Side-chain changes in an antibody Fv directed at a Pseudonocardia monooxygenase

The target is an antibiotic biosynthesis monooxygenase from Pseudonocardia, possibly a single domain of it: MTVIVITTLHGVTADGLREANRTQDATMQRIVEDARSKGCRHHVFAEAEDGSVVVFDEWTSREDFESFFGGQREIPDVMRAAGASATPTAASYTIIETTDSY

The starting Fv, numbered sequentially along each chain, is: VH: EVQLVESGGGVVQPGRSLRLSCAASGFTFSSYAMHWVRQAPGKGPEWVAVIFSNGSDKHSADSVKGRFTISRDNSFNTLYLQMNSLGPEDTAVYYCARLPWIPIEGYNPSEFYFWGQGTLVTVSS VL: QSVLTQPPSVSGAPGQRVTISCTGSSSNNLEKNLVHWYQQLPGRAPKLLIFDNKPADSGVPDRFSGSKSGTSASLAITGLQTEDEAYYYCQSSEFSRGSQVFGGGTKVTVL

Modelled complex:
């Protein structure tokens, strides 16, 4: 079942993420290419009003997200460079098909 | 349903080698990092090694580094542990396991954590 | 090399509360890691009981609970029952390497 996954990156700020992106661009591109090949259909970082940073993903299934994240070695290094202070937490939402979806 | 079935355990003399296998089913094996965990008689579990989905990223405990090699064959959904230079301290039940590291809200953790039933390795002198 | 420290045993009478501590070392700070608990009955493989302060599934009795504070974690068993007599292990899961660290185990004895 296709899912939306929202992952909270504890300790990461928008500025920290931008800096990690500047210094780790090639690594982040490798990660996203790997994710895309394993079922990631959409991927974006976002900042909440309280300053917390999340990742919004669309995945072909929850299992595909778990497998990618648990199998990917380079993500932790990027997260540490961005200021991560704890293990990320994720929330998964099964997409409800409606006629107004786009 | 997820199943992990270990095999290859037995009684061996010190200094010998043994290869353990773990047959996986009920999930997309090639997409998960996989682990070996052992438990000596009367002791707590000890993590042995992890191998990531690509089969080349791997890491092992200092207690077995240089002697044990974790590997996988994603075509046959099988995890391996090559154990060389075995000593009495390696006597244990060996479990293969799927141990995801990220919590997902709204799902029972038992849906992610799986251990096999284990295979006994006895190193007898 | 790192091992989480647990008391080797605890005991209680039926109906009492027992707690099992799990303490990290300077190299294994539990505050930043998930901490899990396993129950192992005699002759059986370890079974996940508590995943980072939450029961592993709906079959885990409410009398089991986990907590974490600073560098230590604990498992509490309230309303102790004779079938709770088992070994209990804590585990920390390190974010960055996939490595796992276990406690040495605590035998719970029901008096």
């Amino acid at each position: 079942m296709t899912v939306i996954v929202i992952t909270t990156l504890h300790g990461v700020t928008a500025d920290g993420l931008r800096e990690a992106n500047r210094t780790q661009d090639a690594t982040m591109q490798r990660i996203v290419e790997d994710a895309r090949s394993k079922g990631c259909r959409h991927h974006v970082f976002a900042e909440a009003e309280d300053g917390s940073v999340v990742v919004f993903d669309e995945w072909t299934s929850r299992e595909d997200f778990e497998s990618f994240f648990g199998g990917q070695r380079e993500i932790p290094d990027v997260m540490r460079a961005a200021g991560a202070s704890a293990t990320p937490t994720a929330a998964s939402y099964t997409i409800i098909e409606t006629t107004d979806s786009y | 349903e997820v199943q992990l079935v270990e095999s290859g355990g037995g009684v061996v003399q010190p200094g010998r080698s043994l290869r353990l296998s773990c047959a996986a089913s009920g999930f997309t094996f090639s997409s998960y990092a996989m682990h070996w965990v052992r438990q000596a008689p009367g002791k707590g579990p000890e993590w042995v090694a992890v191998i990531f989905s690509n089969g080349s990223d791997k890491h092992s405990a200092d207690s077995v580094k240089g002697r044990f090699t974790i590997s996988r064959d994603n075509s046959f959904n099988t995890l391996y542990l090559q154990m060389n230079s075995l000593g009495p301290e390696d006597t244990a039940v060996y479990y293969c396991a799927r141990l995801p590291w990220i919590p997902i809200e709204g799902y029972n953790p038992s849906e992610f954590y799986f251990w096999g039933q284990g295979t006994l390795v006895t190193v007898s002198s | 090399q790192s091992v989480l420290t647990q008391p080797p045993s605890v005991s209680g009478a039926p109906g009492q509360r027992v707690t099992i501590s799990c303490t990290g070392s300077s190299s294994n700070n539990l505050e930043k890691n998930l901490v899990h608990w396993y129950q192992q009955l005699p002759g059986r493989a370890p079974k996940l009981l508590i995943f980072d302060n939450k029961p592993a599934d709906s079959g885990v009795p409410d009398r089991f609970s986990g907590s974490k504070s600073g560098t230590s974690a604990s498992l509490a068993i309230t309303g102790l029952q004779t079938e709770d007599e088992a070994y209990y292990y804590c585990q920390s899961s390190e974010f960055s390497r996939g490595s796992q660290v276990f406690g040495g185990g605590t035998k719970v004895t029901v008096l």

All structures and effects on binding described here are computed predictions rather than measurements.

The first candidate combines heavy-chain Tyr107Asp with light-chain Ser93Asn. Should the pair be adopted, the target is predicted to be held more tightly. In CDR-H3, Tyr107 rests against target Arg62, whereas Asp107 forms a salt bridge with it. Light-chain position 93, in CDR-L3, makes no lasting contact in either form. The pose also shifts: heavy-chain Phe52 reaches target Gly70, and heavy-chain Glu111 loses its own bridge to Arg62. Neither change can be credited alone, and both pass into the current lead.

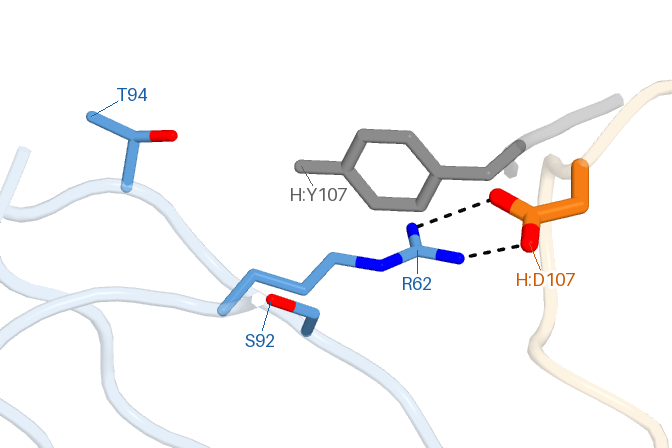
Heavy-chain Tyr107Asp near target Arg62, Ser92 and Thr94, with the old side chain gray, the new one orange and target residues blue. The close-ups each come from a single predicted structure, whose polar contacts are dashed; the discussion ignores those that don't recur across predictions.

Provided heavy-chain Ile104Lys is present, the binder's predicted hold loosens sharply. Ile104, in CDR-H3, lies against target Arg62, Glu66 and Ala90, between a helix and a strand. Lysine yields no reliable pose, so the cause can only be inferred: a long, charged side chain probably suits this confined position poorly, despite the nearby glutamate.

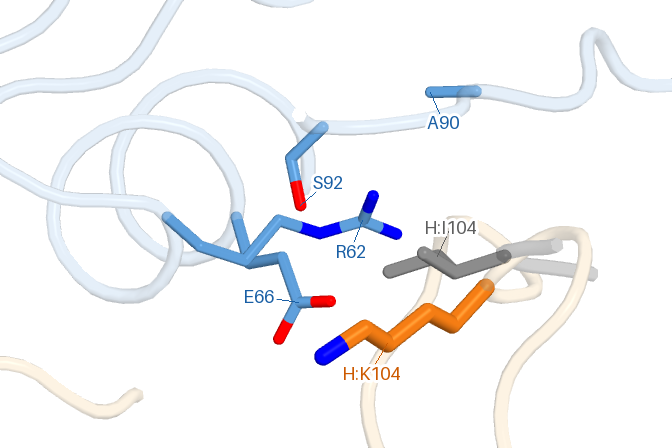
Heavy-chain Ile104Lys with target Arg62, Glu66, Ala90 and Ser92.

The heavy-chain Asp57Gly/Pro103Ser variant is predicted to bind far worse. In the current lead, Asp57 of CDR-H2 touches target Arg73, while Pro103 of CDR-H3 sits against Thr89 and makes a backbone hydrogen bond with Ala90. The variant cannot be placed with confidence. Losing the aspartate side chain or the proline's restraint on the loop could each be responsible.

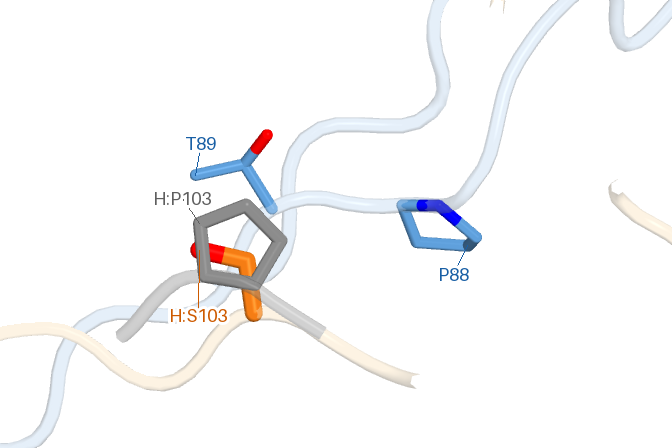
Heavy-chain Pro103Ser with target Pro88 and Thr89.

Should heavy-chain Tyr32Phe/Ile104Leu be adopted, the target is expected to be held more weakly. Tyr32, in CDR-H1, only grazes target Glu63 and Glu66, while Ile104 meets Arg62, Glu66 and Ala90. Removing a hydroxyl and moving a methyl branch are conservative changes, yet the pose becomes uncertain, leaving no new contacts by which to divide the loss.

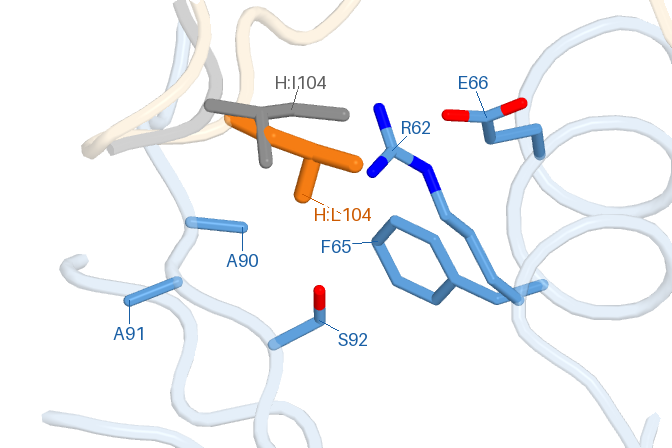
Heavy-chain Ile104Leu among target Arg62, Phe65, Glu66, Ala90, Ala91 and Ser92.

With heavy-chain Gly106Asn and light-chain Asn33Glu present, the modelled hold tightens greatly. Gly106 of CDR-H3 has no stable contact, but Asn106 lies against target Ala91 and hydrogen-bonds to the Ser92 backbone. In CDR-L1, Asn33 merely brushes target Thr87, whereas Glu33 contacts Ala86 and Thr87 and hydrogen-bonds to both the backbone and side chain of the latter. Heavy-chain Glu105 also gains a hydrogen bond to target Thr89. Both new side chains plausibly help by reaching exposed polar groups along one stretch of the target, although their shares are unknown. This candidate becomes the current lead.

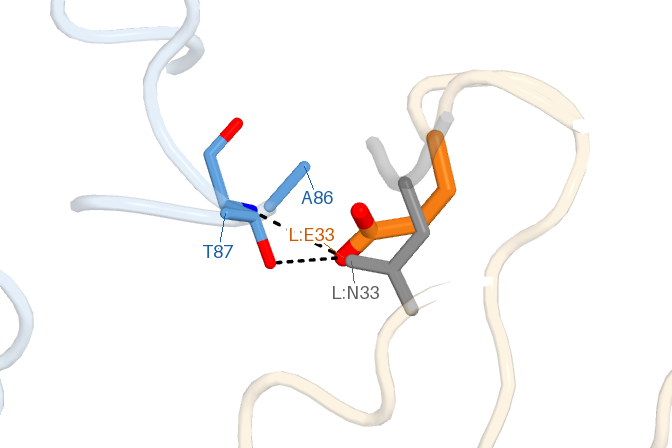
Light-chain Asn33Glu beside target Ala86 and Thr87, with the old binder superposed on the new pose.

The heavy-chain Pro100His variant is computed to bind worse. Pro100, in CDR-H3, has no persistent target contact, and histidine only skims target Glu66. Its neighbour Trp101 loses target Phe69 and gains Pro76, while heavy-chain Phe112 leaves Arg62. The proline therefore probably contributes indirectly, by shaping the loop.

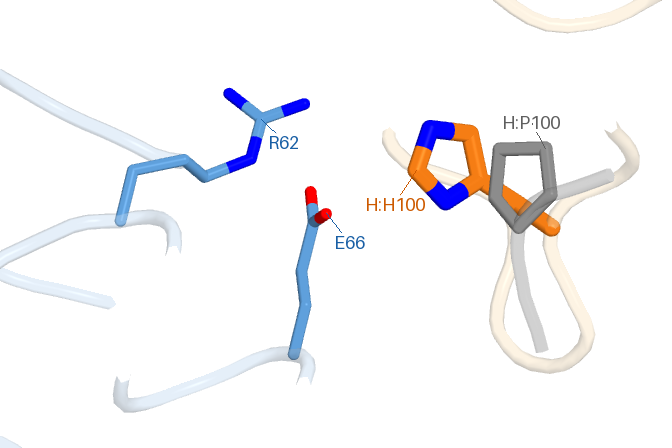
Heavy-chain Pro100His with target Arg62 and Glu66.

Should heavy-chain Ile104Leu be adopted on its own, the predicted binding is weaker. Isoleucine now contacts target Arg62, Ala90 and Ala91, and leucine keeps Arg62 and Ala90 but loses Ala91. Since the two residues are hydrophobic isomers, shape is the likely distinction, with branching close to the backbone fitting better against the strand.

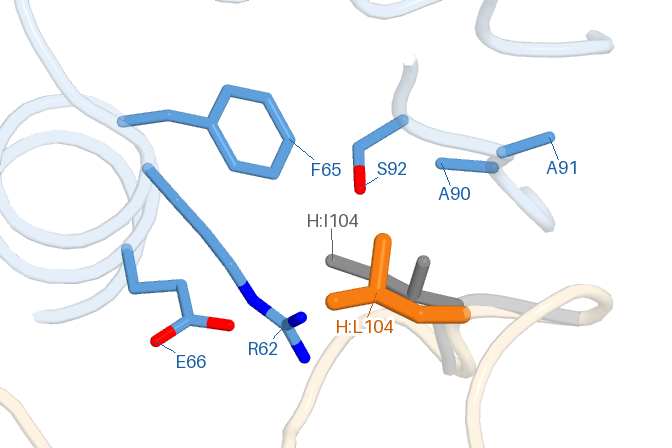
Heavy-chain Ile104Leu with target Arg62, Phe65, Glu66, Ala90, Ala91 and Ser92.

Provided heavy-chain Phe52Met/Phe112Leu is present, the hold is expected to loosen. The Phe52 ring of CDR-H2 covers target Gly70, Gly71 and Arg73, whereas methionine scarcely reaches the glycines. In CDR-H3, Leu112 contacts target Glu66 instead of Arg62, and elsewhere heavy-chain Ser53 loses a hydrogen bond to Ser67. A flat ring may suit the backbone that glycines leave exposed, but the paired change prevents a firm attribution.

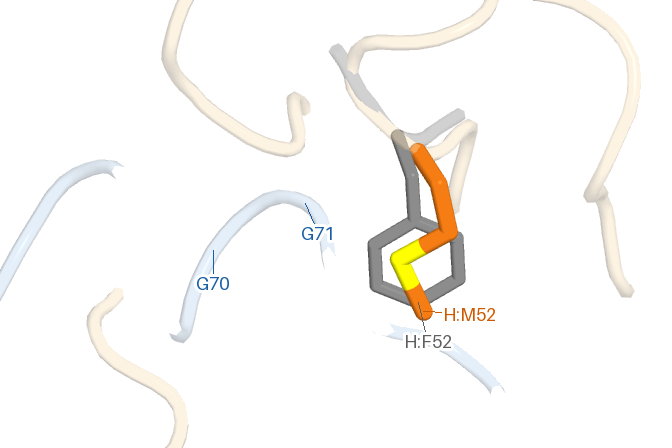
Heavy-chain Phe52Met beside target Gly70 and Gly71, with the old binder superposed on the new pose.

The variant joining heavy-chain Phe112Glu to light-chain Phe95Leu binds worse in the prediction. Glu112 replaces packing against target Arg62 with a salt bridge. In CDR-L3, Phe95 spans target Met79, Arg80, Ala84, Ala86 and Thr87, and the smaller leucine gives up Met79 and Thr87. The reduced coverage may outweigh the new charge pair, or the glutamate may itself be unhelpful so near target Glu66.

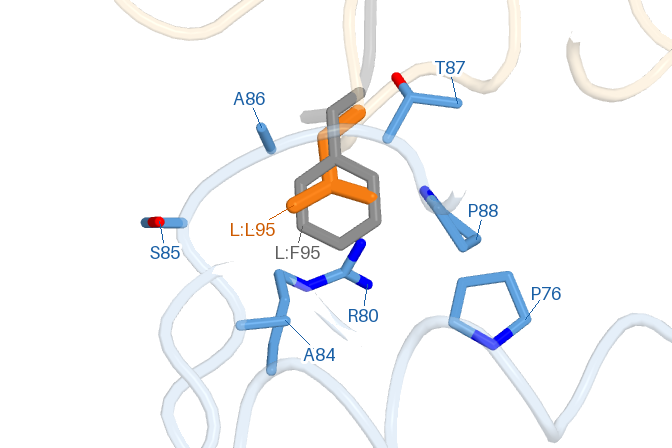
Light-chain Phe95Leu with target Pro76, Arg80 and the stretch from Ala84 to Pro88.

Should heavy-chain Glu105Leu/Phe112Arg be adopted, the target is predicted to be held more tightly. Leu105, in CDR-H3, forfeits the glutamate's hydrogen bond to target Thr89 but still packs there and keeps the backbone bond to Ala90. Arg112 forms a salt bridge with target Glu66, although it also lies near the like-charged Arg62. Heavy-chain Trp101 gains target Ile75, Pro76 and Pro88, while a few contacts elsewhere lapse. Nonpolar contact with the threonine, the new bridge and the tryptophan's wider reach could all contribute, and the pair joins the current lead.

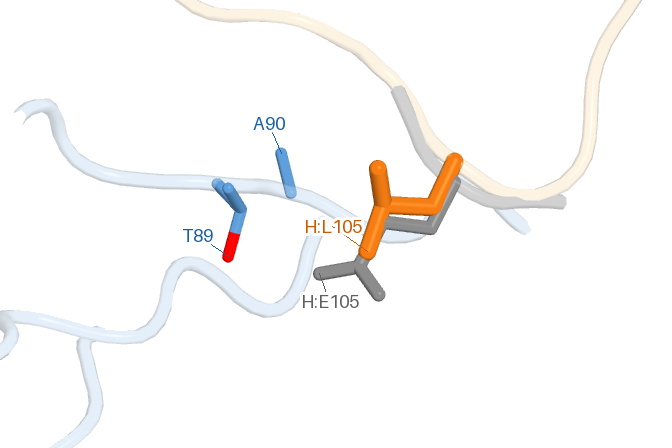
Heavy-chain Glu105Leu beside target Thr89 and Ala90.

Once heavy-chain Leu105Tyr is introduced, the computed hold loosens. Tyrosine preserves the backbone bond to target Ala90, but it packs against Ala90 and Ala91 and abandons Thr89. This suggests that covering the threonine matters more here than adding bulk.

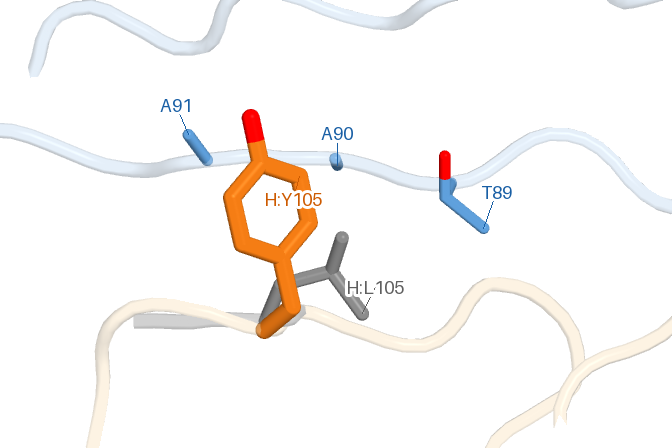
Heavy-chain Leu105Tyr with target Thr89, Ala90 and Ala91.

The heavy-chain Ser31Tyr variant shows no clear gain or loss in predicted binding. Ser31, in CDR-H1, lightly touches target Ser67, Gly70 and Gly71. Tyrosine rests more firmly on Ser67, while heavy-chain Asp107 loses its packing against Arg62. The effects may cancel, or the position may simply be tolerant, and serine is retained.

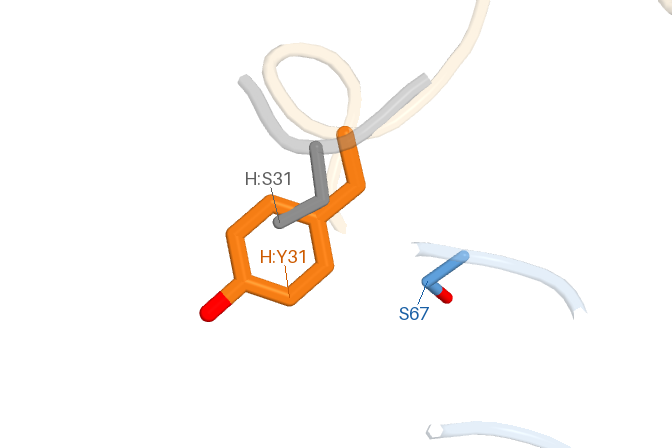
Heavy-chain Ser31Tyr beside target Ser67.

Should heavy-chain Arg112His be adopted, the target is expected to be held about equally tightly. Histidine trades the salt bridge with target Glu66 for a hydrogen bond, still packs against that residue, and no longer sets a like charge beside Arg62. Heavy-chain Asn106 also gains packing against target Ser92. The salt bridge thus appears replaceable by another polar contact, though the current lead keeps arginine.

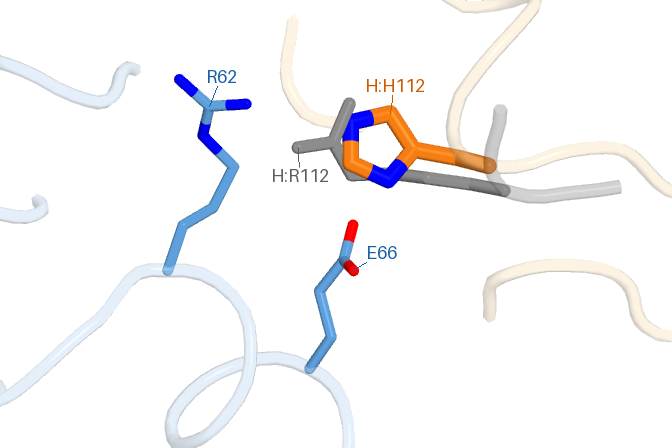
Heavy-chain Arg112His with target Arg62 and Glu66.

Provided heavy-chain Asp107Tyr is present, restoring the starting residue, the predicted hold tightens. Aspartate both touches target Arg62 and forms a salt bridge with it, whereas tyrosine only packs, so the contacts alone do not explain the gain. An aromatic ring can lie favorably against arginine and costs less to desolvate than a carboxylate. The first candidate's gain may therefore have come from light-chain Ser93Asn, or the preference at heavy-chain position 107 may have shifted with its neighbours. Tyrosine is carried forward.

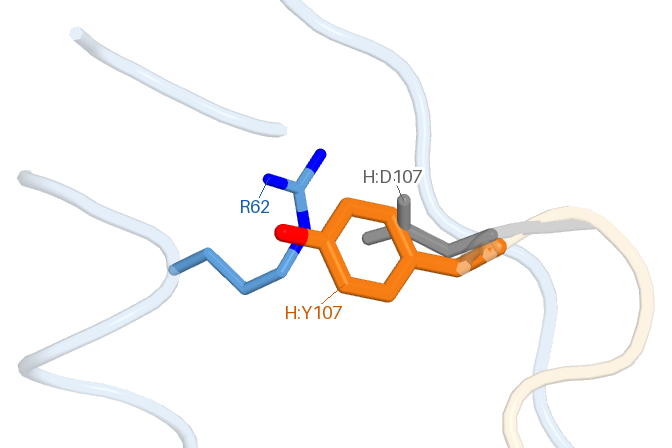
Heavy-chain Asp107Tyr beside target Arg62.

The heavy-chain Asp57Tyr/Ile104Phe variant is predicted to bind far worse. Tyr57 still touches target Arg73 but cannot keep the aspartate's salt bridge. Ile104 here contacts target Phe65, Ala90 and Ala91, and phenylalanine loses Ala91 while reaching Arg62 and Ser92. A poorer fit would agree with the other replacements of Ile104, although the lost bridge may be as much to blame.

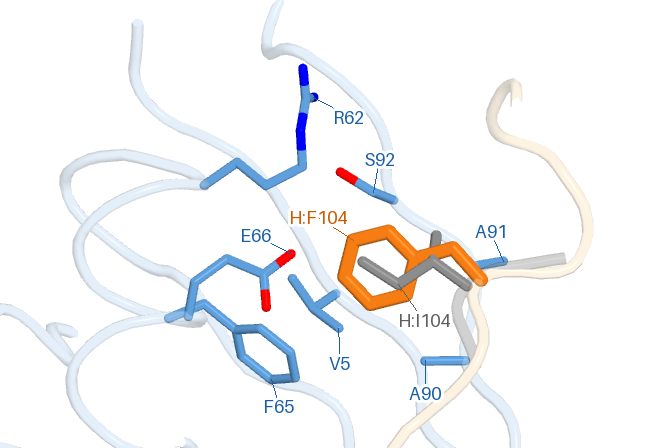
Heavy-chain Ile104Phe among target Val5, Arg62, Phe65, Glu66, Ala90, Ala91 and Ser92.

The best design overall carries heavy-chain Glu105Leu/Gly106Asn/Phe112Arg and light-chain Asn33Glu/Ser93Asn. It is predicted to bind far better than the starting Fv, with a confidently modelled interface.

Its sequence is: VH: EVQLVESGGGVVQPGRSLRLSCAASGFTFSSYAMHWVRQAPGKGPEWVAVIFSNGSDKHSADSVKGRFTISRDNSFNTLYLQMNSLGPEDTAVYYCARLPWIPILNYNPSERYFWGQGTLVTVSS VL: QSVLTQPPSVSGAPGQRVTISCTGSSSNNLEKELVHWYQQLPGRAPKLLIFDNKPADSGVPDRFSGSKSGTSASLAITGLQTEDEAYYYCQSNEFSRGSQVFGGGTKVTVL

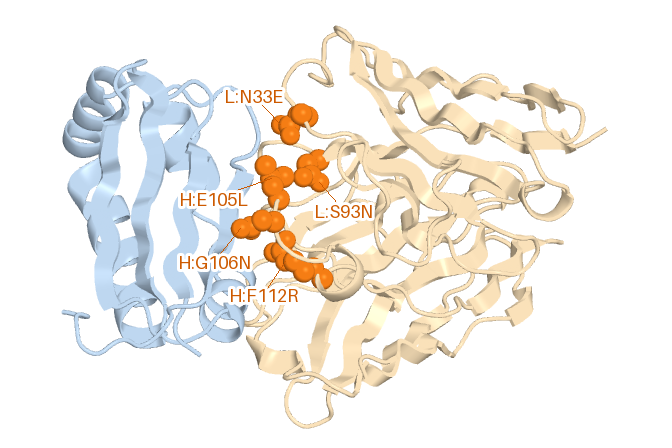
The final complex, with the target pale blue, the binder pale orange and side chains that differ from the start as orange spheres.

The predictions favor a binder that follows the target's loop and strand from Ala86 to Ser92. Heavy-chain Pro103 and Leu105 make backbone hydrogen bonds with Ala90, while heavy-chain Asn106 and light-chain Glu33, introduced together, supply polar partners for Ser92 and Thr87. Light-chain Asn93 also comes to rest against Thr87. Nonpolar shape appears equally important: heavy-chain position 104 prefers isoleucine against target Phe65, Ala90 and Ala91, and position 105 prefers leucine to tyrosine over Thr89. Heavy-chain Trp101 and Ile102, never varied, cover target Phe69 and Pro88.

Around this core, the favored designs keep aromatic rings at heavy-chain 52 over target Gly71 and Arg73, at heavy-chain 107 against Arg62, and at light-chain 95 across Arg80, Ala84, Ala86 and Thr87. They pair heavy-chain Asp57 with target Arg73 and offer Glu66 an arginine or histidine from heavy-chain 112. The support for Phe52, Asp57, Pro103 and light-chain Phe95 comes only from paired changes. The predictions discourage replacing heavy-chain Ile104, even with leucine, removing the CDR-H3 prolines, and assuming that a salt bridge to target Arg62 will outperform packing against it.